# Binder Contacts Across the Surface of Immunity Protein YxxD

The target is Immunity protein YxxD from Bacillota. The binder is a 94-residue minibinder.

Target sequence: MSYNFIKSNKENDFYPVNQSEIEEVEKNLNLKLPSELVNFYLEVGYGFIKGSEFNTNRILDPYSVRDFRLRINDFEFYPDIEIYDEFENDKLIFFEGSESALMSIELNDNNKNPIYYYDIQIATSLTEFLRKIEENDQYYLDLLDDE

Starting binder sequence, the first template: SRPKEIAEKPKDKYGEKLNKLAKIRAFFPPDLNPRMVRELFSILYKVIAEGKDETFDKAMEFFEEAKEKAGGDAEKTLEEFMRMVEEYLAKVNQ

Co-folded model of the target and the binder:
Amino acid sequence: MSYNFIKSNKENDFYPVNQSEIEEVEKNLNLKLPSELVNFYLEVGYGFIKGSEFNTNRILDPYSVRDFRLRINDFEFYPDIEIYDEFENDKLIFFEGSESALMSIELNDNNKNPIYYYDIQIATSLTEFLRKIEENDQYYLDLLDDE
Amino acid sequence: SRPKEIAEKPKDKYGEKLNKLAKIRAFFPPDLNPRMVRELFSILYKVIAEGKDETFDKAMEFFEEAKEKAGGDAEKTLEEFMRMVEEYLAKVNQ
Repeated sequence: MSYNFIKSNKENDFYPVNQSEIEEVEKNLNLKLPSELVNFYLEVGYGFIKGSEFNTNRILDPYSVRDFRLRINDFEFYPDIEIYDEFENDKLIFFEGSESALMSIELNDNNKNPIYYYDIQIATSLTEFLRKIEENDQYYLDLLDDE
Repeated sequence: SRPKEIAEKPKDKYGEKLNKLAKIRAFFPPDLNPRMVRELFSILYKVIAEGKDETFDKAMEFFEEAKEKAGGDAEKTLEEFMRMVEEYLAKVNQ
């Protein structure tokens, strides 16, 4: 799937990722990054999707993905990071959204990687997630309220 | 995410402060001195986690001062902001 719908929006701030950075992170984590995330990194990169005031909509660069999972560098002292321990067994934190919400992408799915907020599936794929963010970058907050 | 013991989501306890840091992070281009940015944010996250509200408020003042002194230049802002934070922490940790 092409990510041109989000890449072409000049209000978004994206920075390139090269293959060697992805390979380094995969080696450091001893795992393969989800295919949709790798495709996004190589086609678009990482960075910030323009949205609501105060909402960053940050797609983490590969090193930040690594550092969060390993609890190192700037994430060593991230407040209450241990809450995410139970949500990272089969998922990889990759996105920071509204009110510092952290989203994860499912590991071990070679062609379609569902997106989660905590244990709630908020999209069936990265593409679907990004289209929903483009429409309403706080859409996942309402999903918690319906529980 | 309702039947589990996610007692209080981070947004409810630290959300406002974390939002402020996210905005500051967006100010710095990601290839600008990433080692210094990682160190700075490790410090600031720790300040939040330890509940040091006065130190956090000072850090927010330092960012605005650094940005103003640097005329909005991201590299000079980062260097000045880091210097102010470290200097303040050294003083308060005596």

Structures and binding outcomes alike come from computation; no experiment has yet tested any of them.

The target site is mixed in character. Greasy and aromatic side chains (F48, F75, F77, Y78, P79, I83, F87, Y117, Y118, L144) sit among acidic ones (D74, D80, E86, E96, E99, D145), with R58 as a basic exception. The binder covers this surface mainly with two helices. Helix 1 runs past target residues L144, I83, E99, Y78, T56 and F48, while helix 2 lies over the target loops around D74 to P79. The loop between the helices reaches target residues Y15 and Y46.

## The Middle of Helix 1 and the Connecting Loop

The first candidate carries L18N. Following this replacement, the binder is predicted to bind the target far more weakly. In the template, L18 on helix 1 lies against target residues Y78, P79 and S100. With N18, the model finds no reliable placement for the binder, so no new contacts can be described. A likely reason is that asparagine, being polar, gives up the greasy contact that leucine makes with Y78 and P79. The template keeps L18.

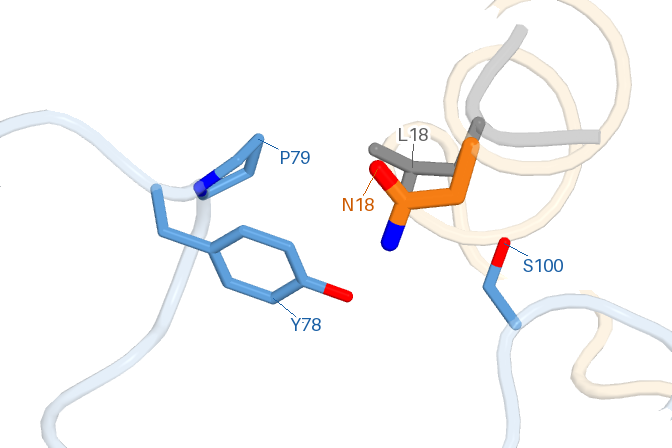
L18N laid onto the earlier design's pose, with the old side chain gray, the new one orange and target residues Y78, P79 and S100 blue. Dashes in these pictures mark polar contacts in a single prediction; some don't hold up in repeat predictions, and the text doesn't count them.

The next candidate carries P30V. Model output for P30V: severely impaired binding to the target. P30 sits in the loop joining the two helices, where it rests against the target's Y15 and Y46. V30 again leaves the binder without a dependable predicted position. Both side chains are nonpolar, so lost greasiness is a poor explanation; proline's rigidity may help hold the loop in shape. P30 stays.

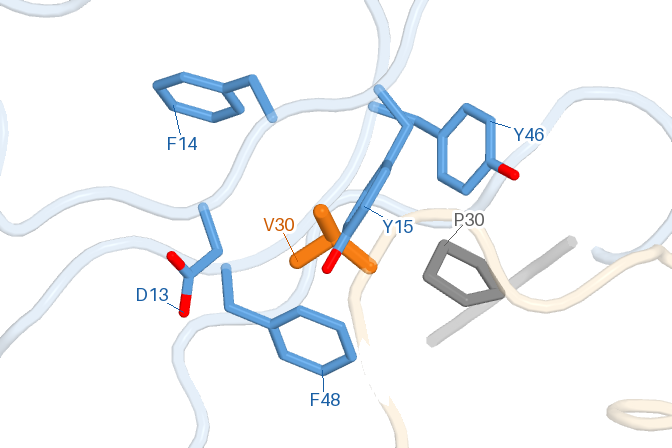
P30V laid onto the earlier design's pose, with target residues D13, F14, Y15, Y46 and F48.

## The Start of Helix 1

Two replacements arrive together near the beginning of helix 1: P3A and I6L. In a word, the predicted effect of the pair on binding is better. Neither P3 nor I6 has a steady target contact in the template. Afterwards, A3 meets the target's Y118 and I120, and L6 reaches I83, F87 and Y118. Nearby, R2 gains a salt bridge with target residue E86, while R38 on helix 2 loses its contact with D74. The gain plausibly comes from new nonpolar contact with a greasy patch, but the two replacements are not separated, so neither can claim the credit. Both are carried forward in the new template.

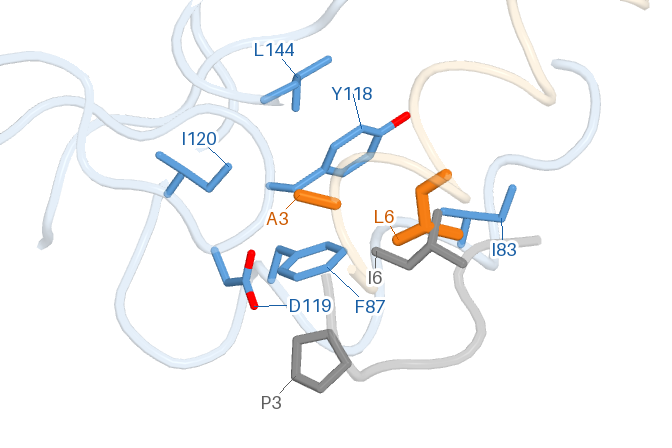
P3A and I6L, with the old binder laid onto the new pose and target residues I83, F87, Y118, D119, I120 and L144.

## Position 19, the First Residue and Helix 2

Introduced into this template, N19D is a predicted setback for binding. N19, on helix 1, forms hydrogen bonds with T56 of the target, to both its side chain and its backbone. D19 keeps only light contact with F54, T56, S98 and E99, even as Y45 on helix 2 picks up F77. The replacement also brings a negative charge near the target's acidic E99, which probably disfavors it. N19 is retained.

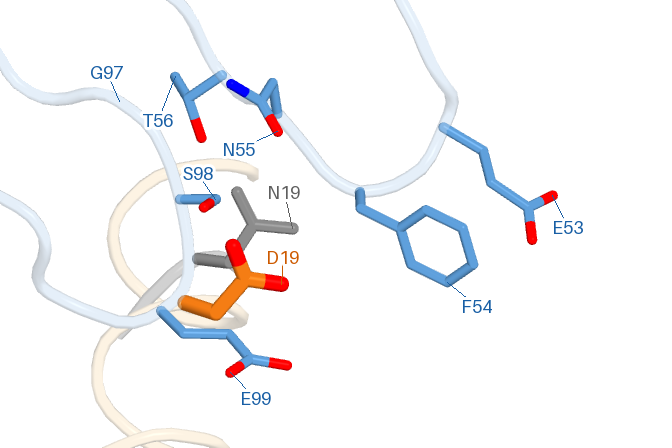
N19D, with target residues E53, F54, N55, T56, G97, S98 and E99.

A change is then made at the very first residue: S1Y. The predicted outcome for binding is a decline. S1 lies in the short loop before helix 1 and touches the target's E147. Y1 is much larger, yet its contact with E147 is fainter. The added aromatic ring seems to find no useful partner here, since the only target residue recorded nearby is acidic. S1 remains in the template.

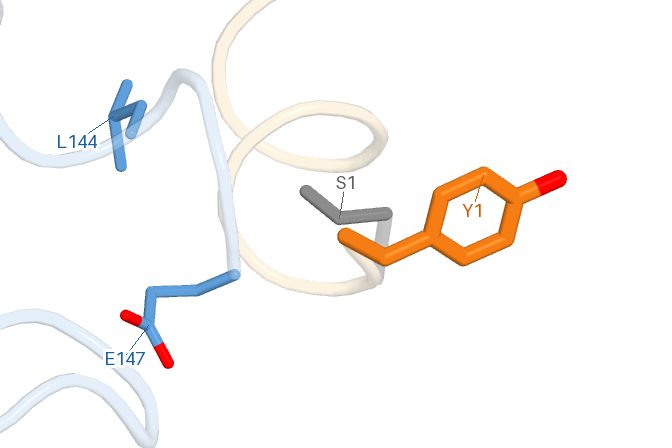
S1Y, with target residues L144 and E147.

The following candidate tests A49W on helix 2. Following A49W, the binder is predicted to bind the target more weakly. A49 rests on the target's P79, and W49 does the same. Y45 even gains contact with F77. Tryptophan is far bulkier than alanine and might crowd this spot, but the listed contacts do not show that, and they leave the decline unexplained. A49 stays.

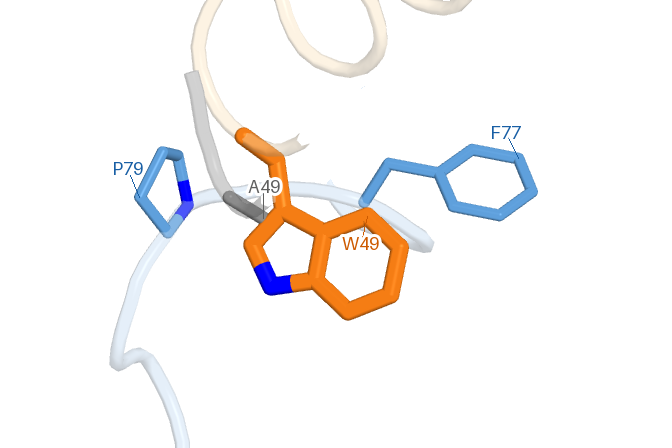
A49W, with target residues F77 and P79.

## Positions 22 and 25 on Helix 1

Attention moves to A22, a small helix 1 residue resting on the target's T56. Model output for A22Y: severely impaired binding to the target. Y22 actually touches more than A22 did, reaching T56, R58 and E96 and forming a hydrogen bond with Y78. The contacts therefore do not explain the loss, and they warn against judging a replacement by the number of neighbors it gains. The template keeps A22.

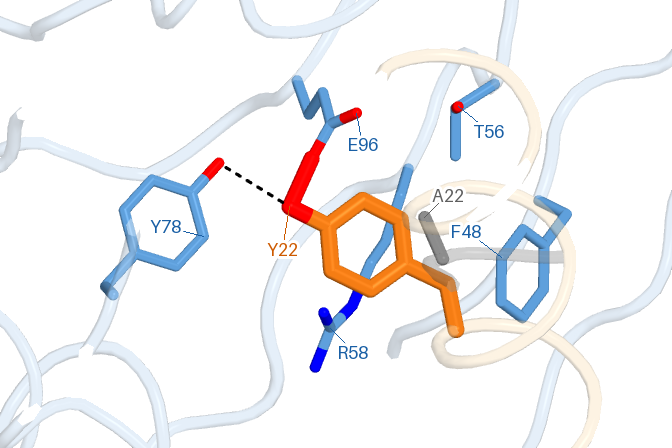
A22Y, with target residues F48, T56, R58, Y78 and E96.

The same position is then given leucine, A22L. Summed up in a word, its predicted effect on binding is better, and by a wide margin. L22 touches T56, R58 and E96, the same three residues that the tyrosine met, but without the hydrogen bond to Y78. Nearby, R25 gains contact with R58 and a salt bridge with D74, whereas K23 loses a hydrogen bond to the backbone of E53. A plausible reading is that a mid-sized, wholly nonpolar side chain fills the space here better than either alanine or tyrosine. L22 enters the template.

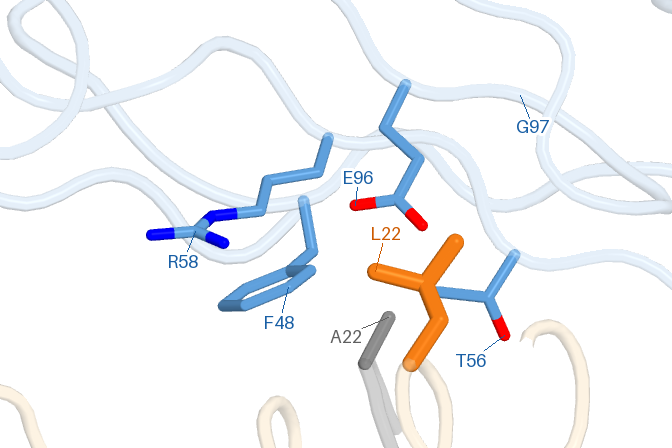
A22L, with target residues F48, T56, R58, E96 and G97.

Introduced into the new template, L22D is a predicted setback for binding. D22 still meets T56, now with a hydrogen bond, but it loses R58 and places its negative charge close to the target's E96. Two hydrogen bonds appear elsewhere, from Y14 to D80 and from K23 to the backbone of E53, without rescuing the prediction. Repulsion between the two acids is a likely contributor. L22 is kept.

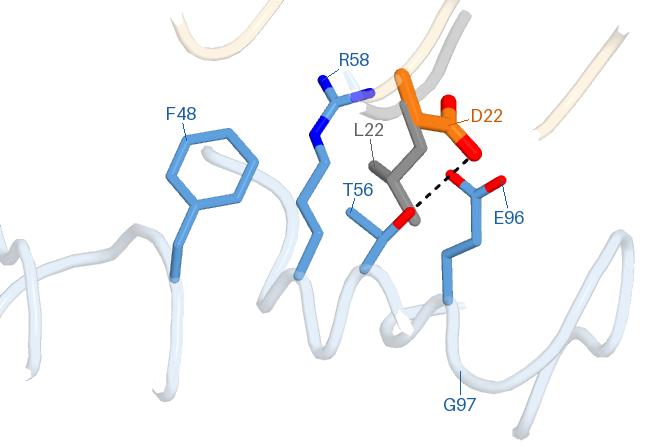
L22D, with target residues F48, T56, R58, E96 and G97.

A double change follows: L22K with R25K. The predicted outcome for binding is a large decline. K22 touches T56 and E96 and hydrogen-bonds to the backbone of E99, but it no longer meets R58. K25 keeps the salt bridge with D74, yet loses the arginine's contact with R58. The same two hydrogen bonds from Y14 and K23 appear again. Loss of leucine's nonpolar surface may matter, though the pair cannot be split into separate effects. Neither replacement is adopted.

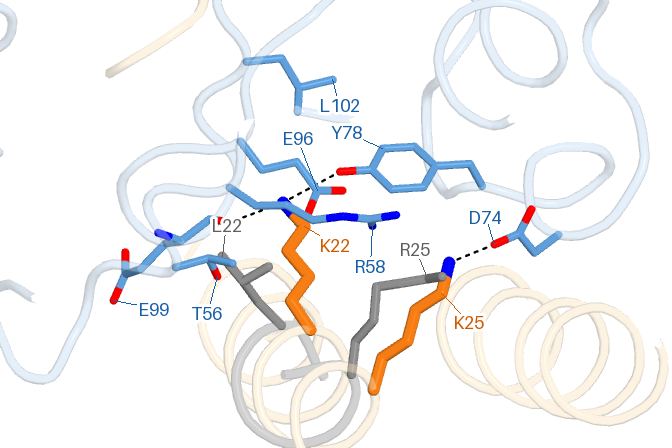
L22K and R25K, with target residues T56, R58, D74, Y78, E96, E99 and L102.

## Positions 7 and 22 Together

The next candidate combines A7V and L22R. Following these replacements, the binder is predicted to bind the target far more weakly. A7, on helix 1, touches Y117 in the template; V7 turns instead to Y118 and L144. R22 looks well connected, with contacts to T56 and E96, a salt bridge with E96, and hydrogen bonds to Y78 and the backbone of E99. Elsewhere, K4 loses its salt bridge with D145 and K11 its packing against E99, while R2 gains F87, N19 gains F54, and the backbone of A3 hydrogen-bonds to D119. The lost contacts near the acidic residues may outweigh the new ones, but the share owed to each replacement is unknown. A7 and L22 both stay.

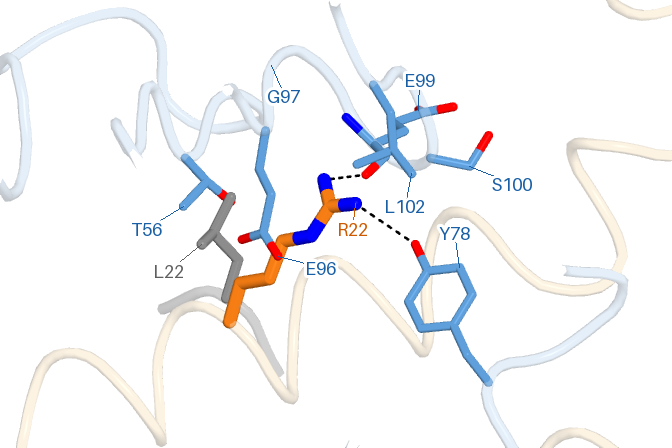
L22R, with target residues T56, Y78, E96, G97, E99, S100 and L102.

## The Face of Helix 2 Near D74

On helix 2, F41 gives way to leucine. Model output for F41L: severely impaired binding to the target. F41 only grazes the target's D74, and L41 does likewise, so direct contact cannot account for the result. What does change is R25 on helix 1, which loses both its contact with R58 and its salt bridge with D74. The smaller, non-aromatic side chain may support the binder's own structure less well. F41 is retained.

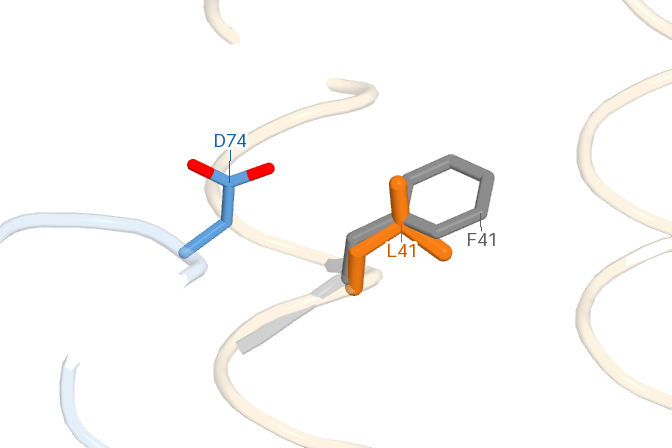
F41L, with target residue D74.

One residue along, S42A is tested. In a word, its predicted effect on binding is neutral. S42 and A42 both rest against D74, and F41 gains contact with the same residue. The serine has no recorded hydrogen bond to the target, which fits its hydroxyl group being dispensable. With no clear gain, the template keeps S42.

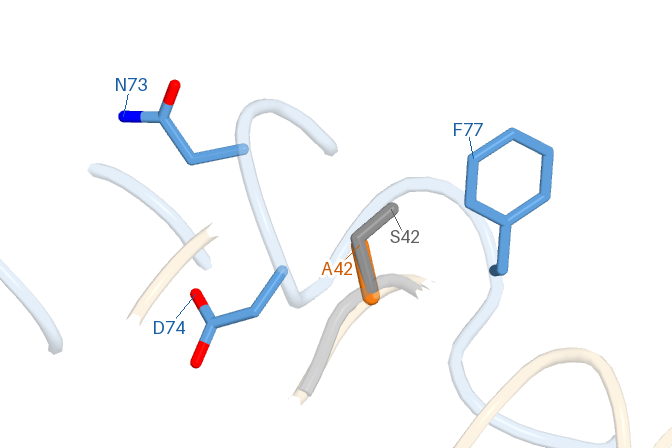
S42A, with target residues N73, D74 and F77.

## Positions 7 and 10 on Helix 1

Introduced into this template, P10L is a predicted improvement for binding. P10, on helix 1, has only a passing contact with the target's Y118, whereas L10 sits against I83. Around it, K13 forms a salt bridge with D80, Y14 a hydrogen bond with D80, and L22 reaches F48. Leucine's larger nonpolar side chain suits the greasy I83, which offers a reasonable explanation for the gain. L10 joins the template.

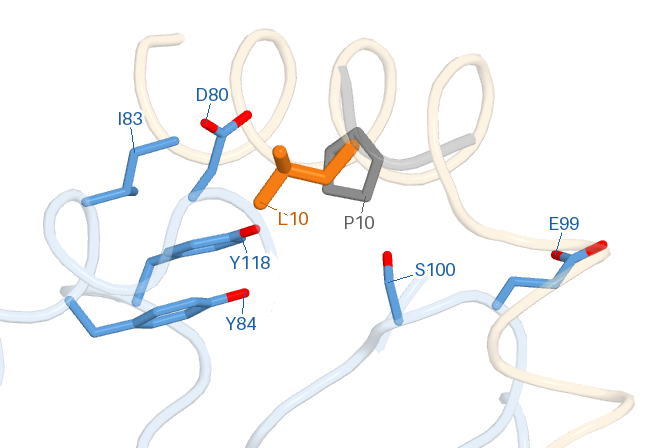
P10L, with target residues D80, I83, Y84, E99, S100 and Y118.

Another double change is made: A7I with F41W. The predicted outcome for binding is a large decline. I7 touches Y117, Y118 and L144, more of the target than A7 does, but W41 has no steady target contact and the whole binder shifts its position. L10 gains D80, while K11 loses both its packing and its salt bridge with E99, and L18 loses Y78. The added bulk may be what displaces the binder, though which replacement is responsible remains open. The template keeps A7 and F41.

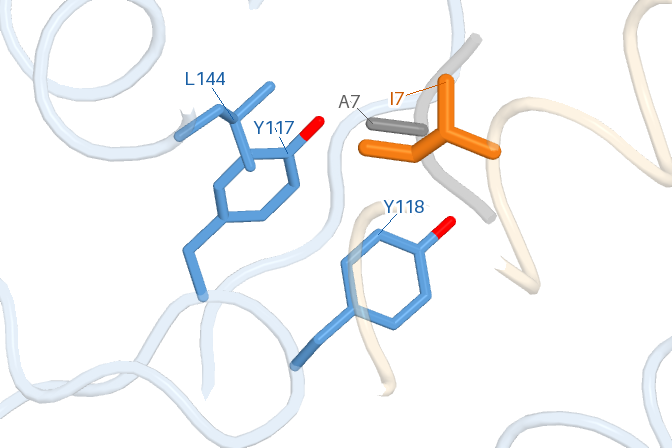
A7I, with target residues Y117, Y118 and L144.

## The Far End of Helix 1

Following A26I, the binder is predicted to bind the target about as strongly as before. A26, towards the end of helix 1, touches the target's F48; I26 touches F48 and T56. S1 also gains a hydrogen bond to the backbone of L144. Against this, L18 loses P79, L22 loses F48, K23 loses a hydrogen bond to the backbone of F54, and R38 comes near the like-charged R66. These gains and losses may roughly cancel. A26 stays in the template.

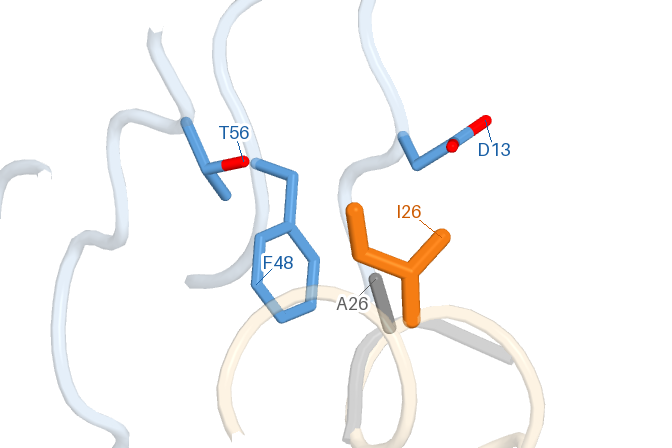
A26I, with target residues D13, F48 and T56.

## The Resulting Binder

The best design overall is the template carrying P3A, I6L, A22L and P10L, with predicted binding far stronger than that of the starting binder.

Final binder sequence: SRAKELAEKLKDKYGEKLNKLLKIRAFFPPDLNPRMVRELFSILYKVIAEGKDETFDKAMEFFEEAKEKAGGDAEKTLEEFMRMVEEYLAKVNQ

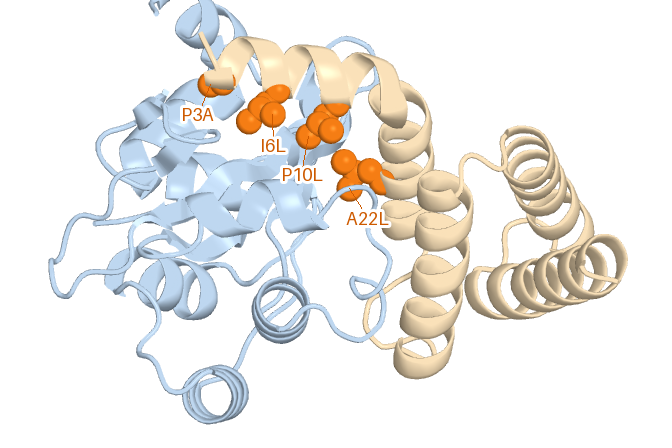
The whole final complex, with the target pale blue, the binder pale orange and the side chains that differ from the start shown as orange spheres.

## What This Target Wants from a Binder

The predictions favor a helix 1 that presents mid-sized nonpolar side chains to the target. Leucine is favored at position 18, against Y78 and P79; at position 10, against I83; and at position 22, beside T56, R58 and E96. At position 22, alanine is too little and tyrosine fares far worse, while aspartate is also disfavored. Lysine and arginine did poorly there too, but only alongside other changes. A3 and L6 are favored as a pair.

Around this greasy core, basic side chains suit the acidic rim: in the final model, R2, K4, K11, K13 and R25 pair with E86, D145, E99, D80 and D74. These pairings are mostly untested by replacement. Acidic side chains are best avoided near E96 and E99, as positions 22 and 19 suggest.

Elsewhere, the predictions favor keeping P30 in the loop, F41 on helix 2, and the small residues S1 and A49. Larger side chains at position 7 appear only in poor combinations, so that warning is tentative. Positions 42 and 26 tolerate the changes tried. Above all, extra contacts alone are a weak guide: several candidates gain them and are still predicted to bind less well.